Side-chain swaps in a minibinder for a YbaB/EbfC family protein

The starting design is an 89-residue minibinder whose two helices, joined by an aspartate-rich loop, lie against a largely helical surface of its target, a YbaB/EbfC family DNA-binding protein. All structures and changes in binding here come from computation, not measurement.

Target sequence: MGEHADRGANRELRARFDDVYGQYQQLRSGLDTLQARLAELRVTRRSADGQVTATVGAQGQLIDVELAPTVYRDRDAGALSRKITETIRAAATAASDATRDLVAEAMPAGSGSVDFLRTGDYAALLGRADAVLGRGEGKA

Starting binder sequence: SASSAIKAIRSLLKRLKALIRLLLTLRLALFLLDDDDDDDDDDDDDHDDDDDDSSSSQKKRIRRLIDWAEKQLKKFKKEIEEMIEEYGA

Modelled complex:
Amino acid sequence: MGEHADRGANRELRARFDDVYGQYQQLRSGLDTLQARLAELRVTRRSADGQVTATVGAQGQLIDVELAPTVYRDRDAGALSRKITETIRAAATAASDATRDLVAEAMPAGSGSVDFLRTGDYAALLGRADAVLGRGEGKA
Amino acid sequence: SASSAIKAIRSLLKRLKALIRLLLTLRLALFLLDDDDDDDDDDDDDHDDDDDDSSSSQKKRIRRLIDWAEKQLKKFKKEIEEMIEEYGA
Repeated sequence: MGEHADRGANRELRARFDDVYGQYQQLRSGLDTLQARLAELRVTRRSADGQVTATVGAQGQLIDVELAPTVYRDRDAGALSRKITETIRAAATAASDATRDLVAEAMPAGSGSVDFLRTGDYAALLGRADAVLGRGEGKA
Repeated sequence: SASSAIKAIRSLLKRLKALIRLLLTLRLALFLLDDDDDDDDDDDDDHDDDDDDSSSSQKKRIRRLIDWAEKQLKKFKKEIEEMIEEYGA
């Protein structure tokens, strides 16, 4: 009975394992590509008069602020400060949008990544991790 | 028995799928948290160290969970392969 029972069942189990592991390898490769693209993402915005240029990366980090020499002619520090702030804020918003678009394109809709990105709920993510890994007692 | 082994392998495959999906989300979450070095939140308390345990501990927990998840994935893969080979021998 064991000899006869294993021919089709064993082949089926190997096929399912290969399918699951193959899916993992494909998704991991896609994630590596996504992370490389996010690491290189740079979003630049300029003030309307071109005097301020700000560049922000995928994690929301400010990478660079460049001022045109003509800013010294205005002698209005308050106006310049507001212009810098608004330009950085615009760049950060655009970088956040670009990051969200790249993640949504690369990650499967049912993976839980979309829910995490939408909510930003790290506690929920860590709770799911503890449940899947069987670490529940160490989380509290 | 053969029936018991098949059920065990199917259960491990289900857990493997859940682990894979979790691992991908954890790696994305780690990347998103890692926008600066480990010590960019240094002004939220009167402690002298900038990012002692409170601000960077979440990132360290995720790194440890990723390490654990990858180890479990290798363990499940090996266990499933051994059970399939033993069942088919």

The binder's first helix makes most of the contacts, running from the target's Leu13 and Phe17, past Tyr24, to Leu117 and Tyr122. The second helix lies alongside, reaching the target's Tyr122, Leu133 and Phe17. Each step swaps one or more binder residues in the parent, meaning the best design so far.

The first step is L32M, near the end of the first helix, where leucine rests against the target's Leu117. With this swap, the predicted interaction is reinforced. Met32 keeps that contact and also reaches the target's Gln59, probably because its longer, flexible chain can span both. The variant becomes the parent.

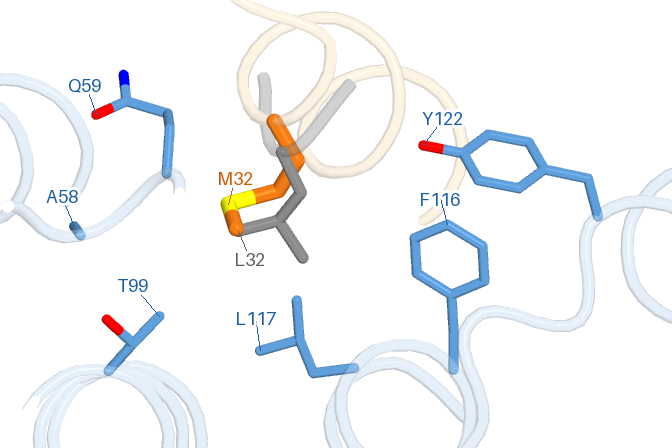
L32M with the target's Gln59, Phe116, Leu117 and Tyr122; in the close-ups the old side chain is gray, the new one orange and the target's residues blue. Here and below, any dashes link polar atoms that lie close in one sampled model; some don't hold up in repeat predictions, and the text doesn't count them.

D34E lengthens an acidic loop residue that only grazes the target's Gln59. Modeling suggests that the binder retains its affinity. Glutamate makes equally little contact, so the extra length seems to offer nothing, and the parent stays.

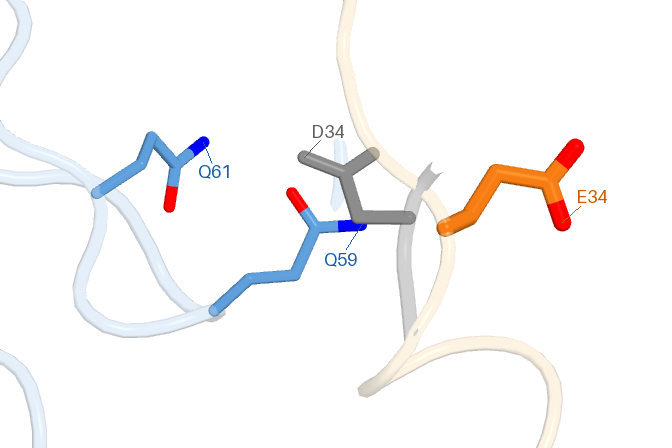
D34E beside the target's Gln59 and Gln61.

L73Q puts a polar group in the second helix, where leucine lies against the target's Tyr21 and Tyr24. Predicted affinity, with the parent as reference, is maintained. Gln73 gives up that packing but hydrogen-bonds to the target's Tyr21, plausibly an even trade. Leucine stays.

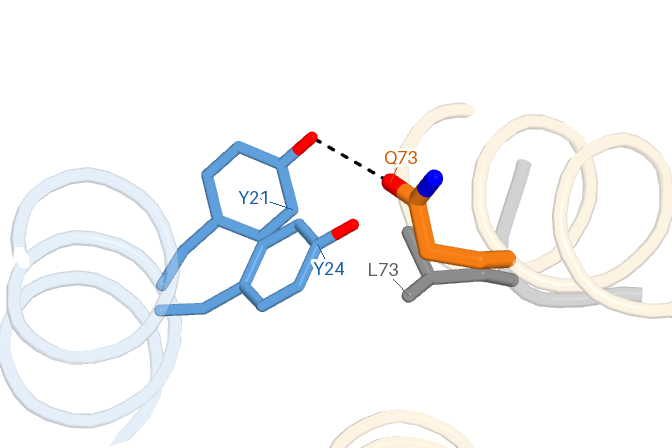
L73Q with the target's Tyr21 and Tyr24.

L22M alters a first-helix leucine nestled among the target's Arg128, Ala129, Val132 and Leu133. Grafting it onto the parent leaves the modeled grip unchanged. Methionine loses the target's Leu133 but keeps the rest, apparently covering the patch well enough. The swap is not kept.

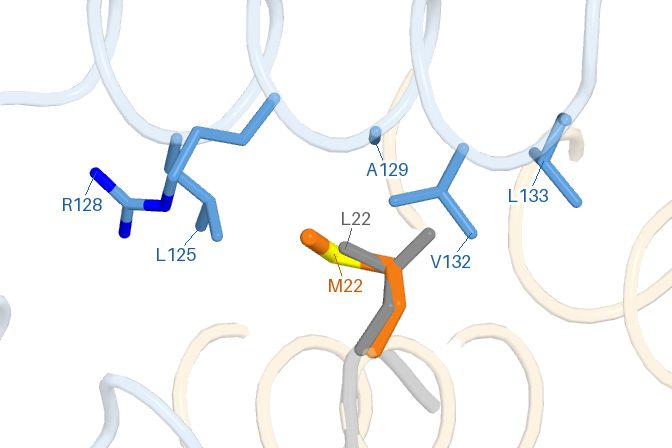
L22M among the target's Arg128, Ala129, Val132 and Leu133.

A18Q enlarges a first-helix alanine that touches the target's Val132. In this variant, binding is predicted to be as strong as in the parent. Glutamine only brushes that valine, suggesting that its amide finds no useful partner. Alanine stays.

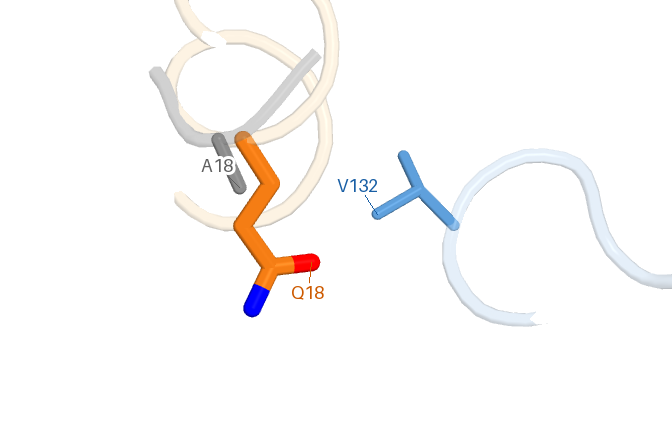
A18Q next to the target's Val132.

R61V removes a positive charge from the second helix, where arginine has marginal contact with the target's Leu126. The takeaway is that predicted binding holds steady. Valine is just as detached, so this position probably contributes little, and the parent stands.

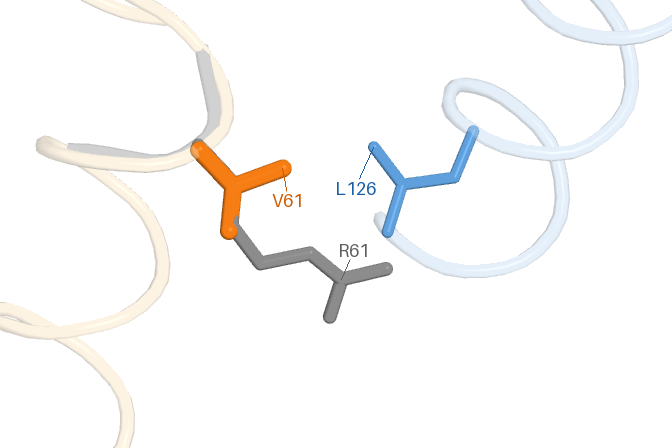
R61V near the target's Leu126.

Y87L replaces a tyrosine at the far end of the second helix that leans on the target's Asp6. Owing to this swap, the computed interaction is reinforced. Leu87 sits against the target's Asn10 instead. The smaller side chain may fit more comfortably, though the contacts alone do not explain the gain. This variant is the new parent.

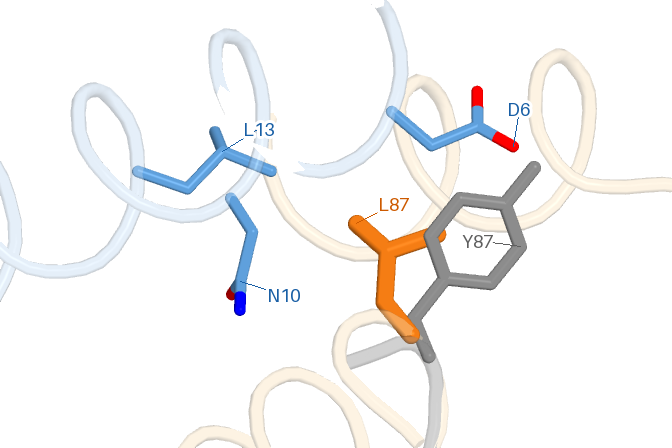
Y87L with the target's Asp6, Asn10 and Leu13.

The next step combines I6R, R21Y and F31Y in the first helix. Ile6 touches the target's Ala9 and Leu13, and Arg21 its loop residues Gly110 and Ser111. Phe31 lies against the target's Gln35, Leu38, Ala39 and Gln59, with a backbone hydrogen bond to the last. Modeling suggests that the binder gains affinity.

Arg6 keeps the old packing while adding a salt bridge to the target's Asp6 and a hydrogen bond to its Asn10. Tyr21 extends the loop contact to the target's Pro108, and proline is a common partner for aromatic rings. Tyr31 keeps most of its packing and hydrogen-bonds to the backbone of the target's Ala39. Any of these could help, so none can take sole credit. All three are carried forward.

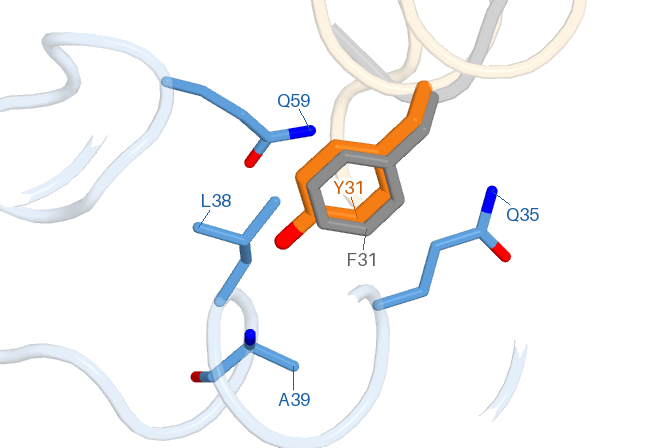
F31Y with the target's Gln35, Leu38, Ala39 and Gln59.

I20F, L33Y and I80V also come together. In the first helix, Ile20 meets the target's Tyr24 and Leu33 its Tyr122, while Ile80 in the second helix meets its Phe17. Predicted affinity, relative to the parent, decreases sharply. Phe20 spreads over the target's Val20, Tyr21 and Tyr24, Val80 still touches its Phe17, and Tyr33 has no lasting contact. The binder's Leu16 also loses the target's Val20. Crowding at position 20 or lost packing at 33 could be responsible, but the swaps cannot be separated, and all are dropped.

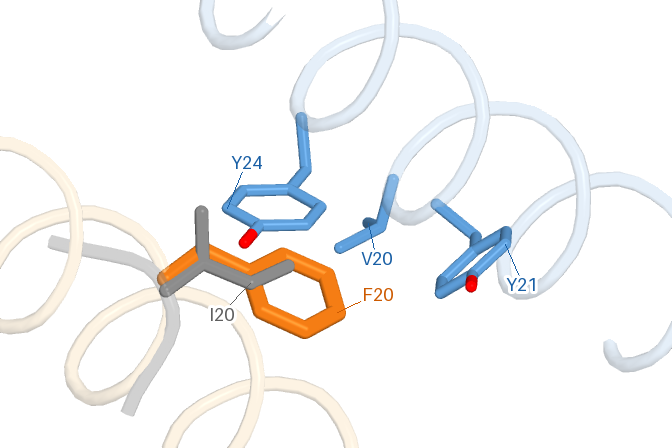
I20F with the target's Val20, Tyr21 and Tyr24.

Q72L makes a second-helix residue hydrophobic where it touches the target's Leu133. Adding it to the parent leaves the predicted grip unchanged. Leucine meets the same residue, so glutamine's carbon chain may already supply what packing is available. Glutamine stays.

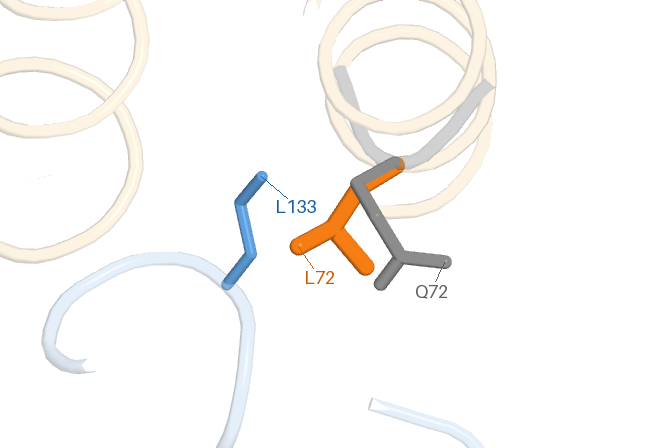
Q72L beside the target's Leu133.

I80W puts a bulky ring system where isoleucine rests on the target's Phe17. In this variant, the modeled bond with the target is weaker than in the parent. Trp80 reaches the target's Leu13 and Arg14 as well as Phe17, but the binder's Glu81 and Ile84 both lose that phenylalanine. Tryptophan probably displaces its neighbors, showing how a side chain can touch more while the whole interface suffers. The swap is discarded.

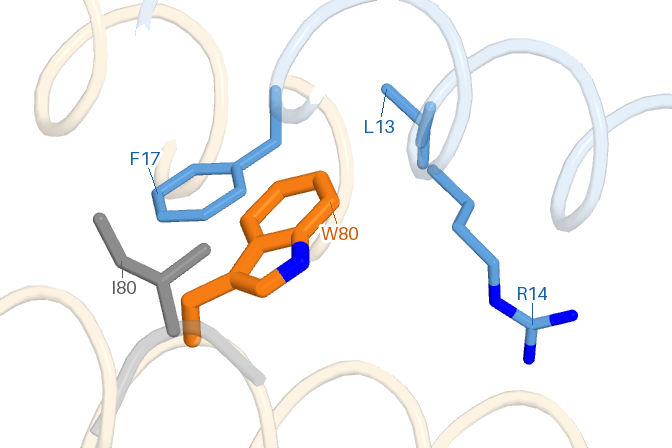
I80W with the target's Leu13, Arg14 and Phe17.

L22I returns to the leucine among the target's Arg128, Ala129, Val132 and Leu133. Here the upshot is that computed binding holds steady. Like methionine, isoleucine loses only the target's Leu133, which suggests that the site accepts various medium-sized hydrophobic shapes. The parent keeps its leucine.

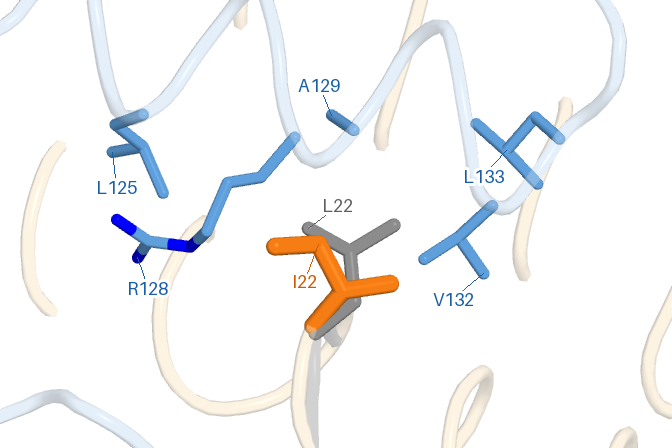
L22I among the target's Arg128, Ala129, Val132 and Leu133.

The next step joins L19F, L24K and R64E. In the first helix, Leu19 touches the target's Val132 and Leu24 its Leu27 and Met107, while Arg64 in the second helix has no stable contact. Due to these swaps, the predicted interaction is severely undermined. The binder can no longer be placed reliably, so new contacts cannot be read. Burying lysine's charge among hydrophobic residues is a plausible cause, but the added bulk at 19 or the charge reversal at 64 could also matter. None is kept.

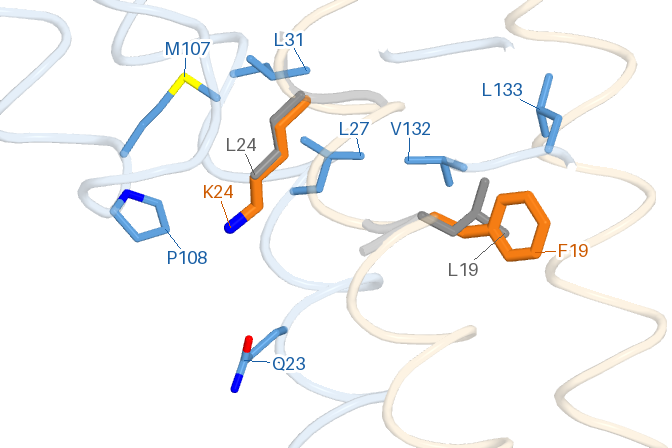
L24K and L19F with the target's Leu27, Met107, Val132 and Leu133.

L13I, A18E and L73I span both helices. The binder's Leu13 lies against the target's Arg16 and Phe17, Ala18 grazes its Val132, and Leu73 contacts its Tyr24. Modeling indicates that the binder gains affinity. Ile13 adds the target's Val20, Glu18 forms a salt bridge with its Arg135, and Ile73 stays on its Tyr24. A charge pair that neutral glutamine could not make at position 18 is an appealing explanation, but better packing at 13 or 73 may contribute too. All three enter the parent.

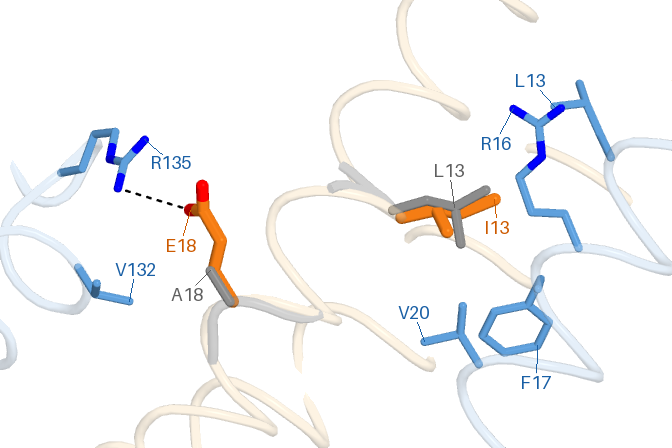
L13I and A18E with the target's Arg16, Phe17, Val20 and Arg135.

A29G, W68R and I84L are tried as a group. Ala29 in the first helix touches the target's Phe116 and makes a backbone hydrogen bond to its Tyr122. In the second helix, Trp68 lies on the target's Leu133, and Ile84 on its Arg14 and Phe17. Predicted affinity is maintained relative to the parent. Gly29 keeps only the hydrogen bond, Arg68 adds a salt bridge to the target's Glu137, and Leu84 adds contact with its Leu13. These changes may be individually small or may cancel, and the parent stays.

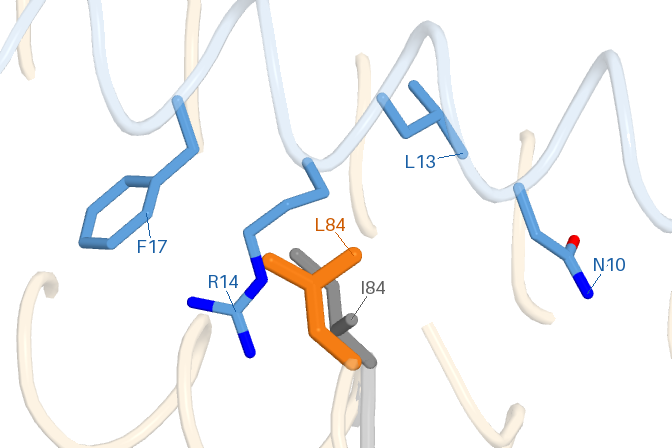
I84L with the target's Leu13, Arg14 and Phe17.

Next come R27K, D34E and Q72L. Arg27 in the first helix rests on the target's Leu31, Asp34 makes a backbone hydrogen bond to its Gln59, and Gln72 touches its Leu133. Grafting the set onto the parent leaves the computed grip unchanged. Those contacts all persist, and Leu72 also reaches the target's Gly136. Lysine preserves arginine's charge and the other swaps were neutral alone, so the result is unsurprising. None is adopted.

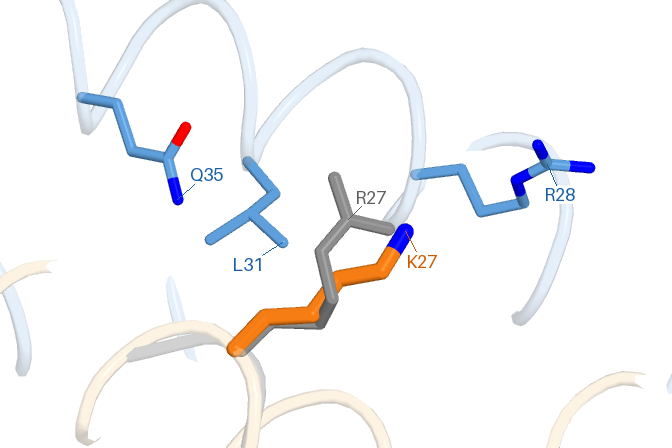
R27K with the target's Arg28, Leu31 and Gln35.

W68R is now tried alone, replacing the tryptophan on the target's Leu133. In this variant, binding is expected to be as strong as in the parent. Arginine keeps the contact and again pairs with the target's Glu137. An exposed salt bridge competes with water, which may explain why it brings no gain. Tryptophan stays.

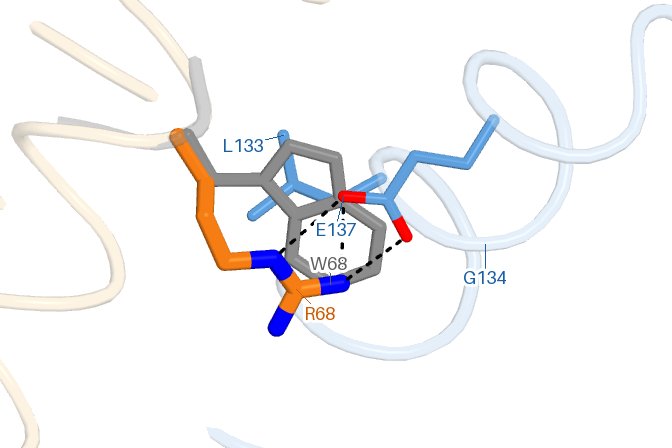
W68R with the target's Leu133, Gly134 and Glu137.

A29G alone removes the methyl group that touches the target's Phe116. The takeaway is that modeled binding holds steady. That contact goes, but the backbone hydrogen bond to the target's Tyr122 survives, suggesting that the methyl adds little. The parent is unchanged.

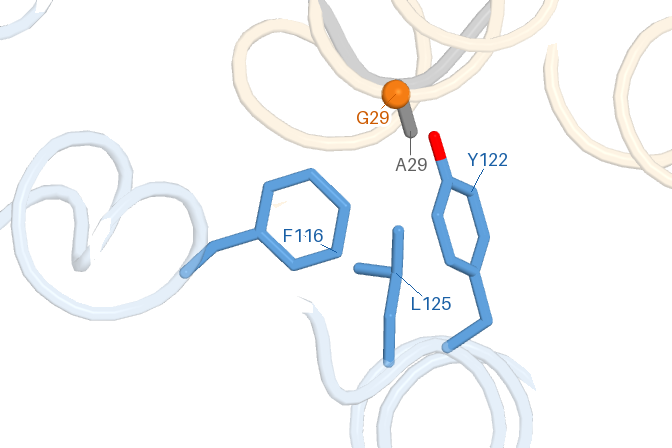
A29G with the target's Phe116, Tyr122 and Leu125.

The best design overall carries I6R, L13I, A18E, R21Y, F31Y, L32M, L73I and Y87L. It is predicted to bind far better than the starting design, and its modeled interface is a confident one.

Best binder sequence: SASSARKAIRSLIKRLKELIYLLLTLRLALYMLDDDDDDDDDDDDDHDDDDDDSSSSQKKRIRRLIDWAEKQIKKFKKEIEEMIEELGA

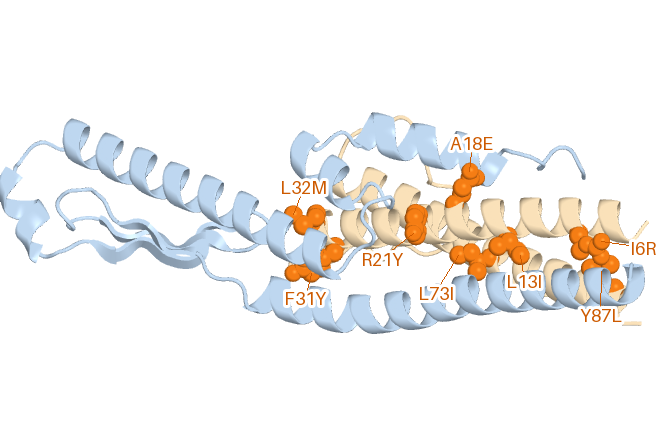
The whole final complex, with the target pale blue, the binder pale orange and side chains that differ from the start as orange spheres.

For this target, the predictions favor a broad interface of medium-sized hydrophobic side chains. Binder positions 13, 16, 80 and 84 cover the target's Phe17, positions 20, 23 and 73 its Tyr24, and position 24 its Leu27 and Met107. Positions 19 and 22 meet the target's Val132, and 33 its Tyr122. The individually supported gains are methionine at 32 and leucine at 87.

Around this core, the predictions favor side chains matched to nearby partners, although these were only tried in groups: arginine at 6 for the target's Asp6, glutamate at 18 for its Arg135, tyrosine at 21 for its Pro108 loop and tyrosine at 31 for its Ala39 backbone. Binder positions 22, 29, 34, 61, 68, 72 and 73 tolerate the swaps tried there.

The predictions argue against tryptophan at 80. With less certainty about the individual culprit, they also disfavor charge at 24 and aromatic rings in place of the aliphatic side chains at 19, 20 and 33.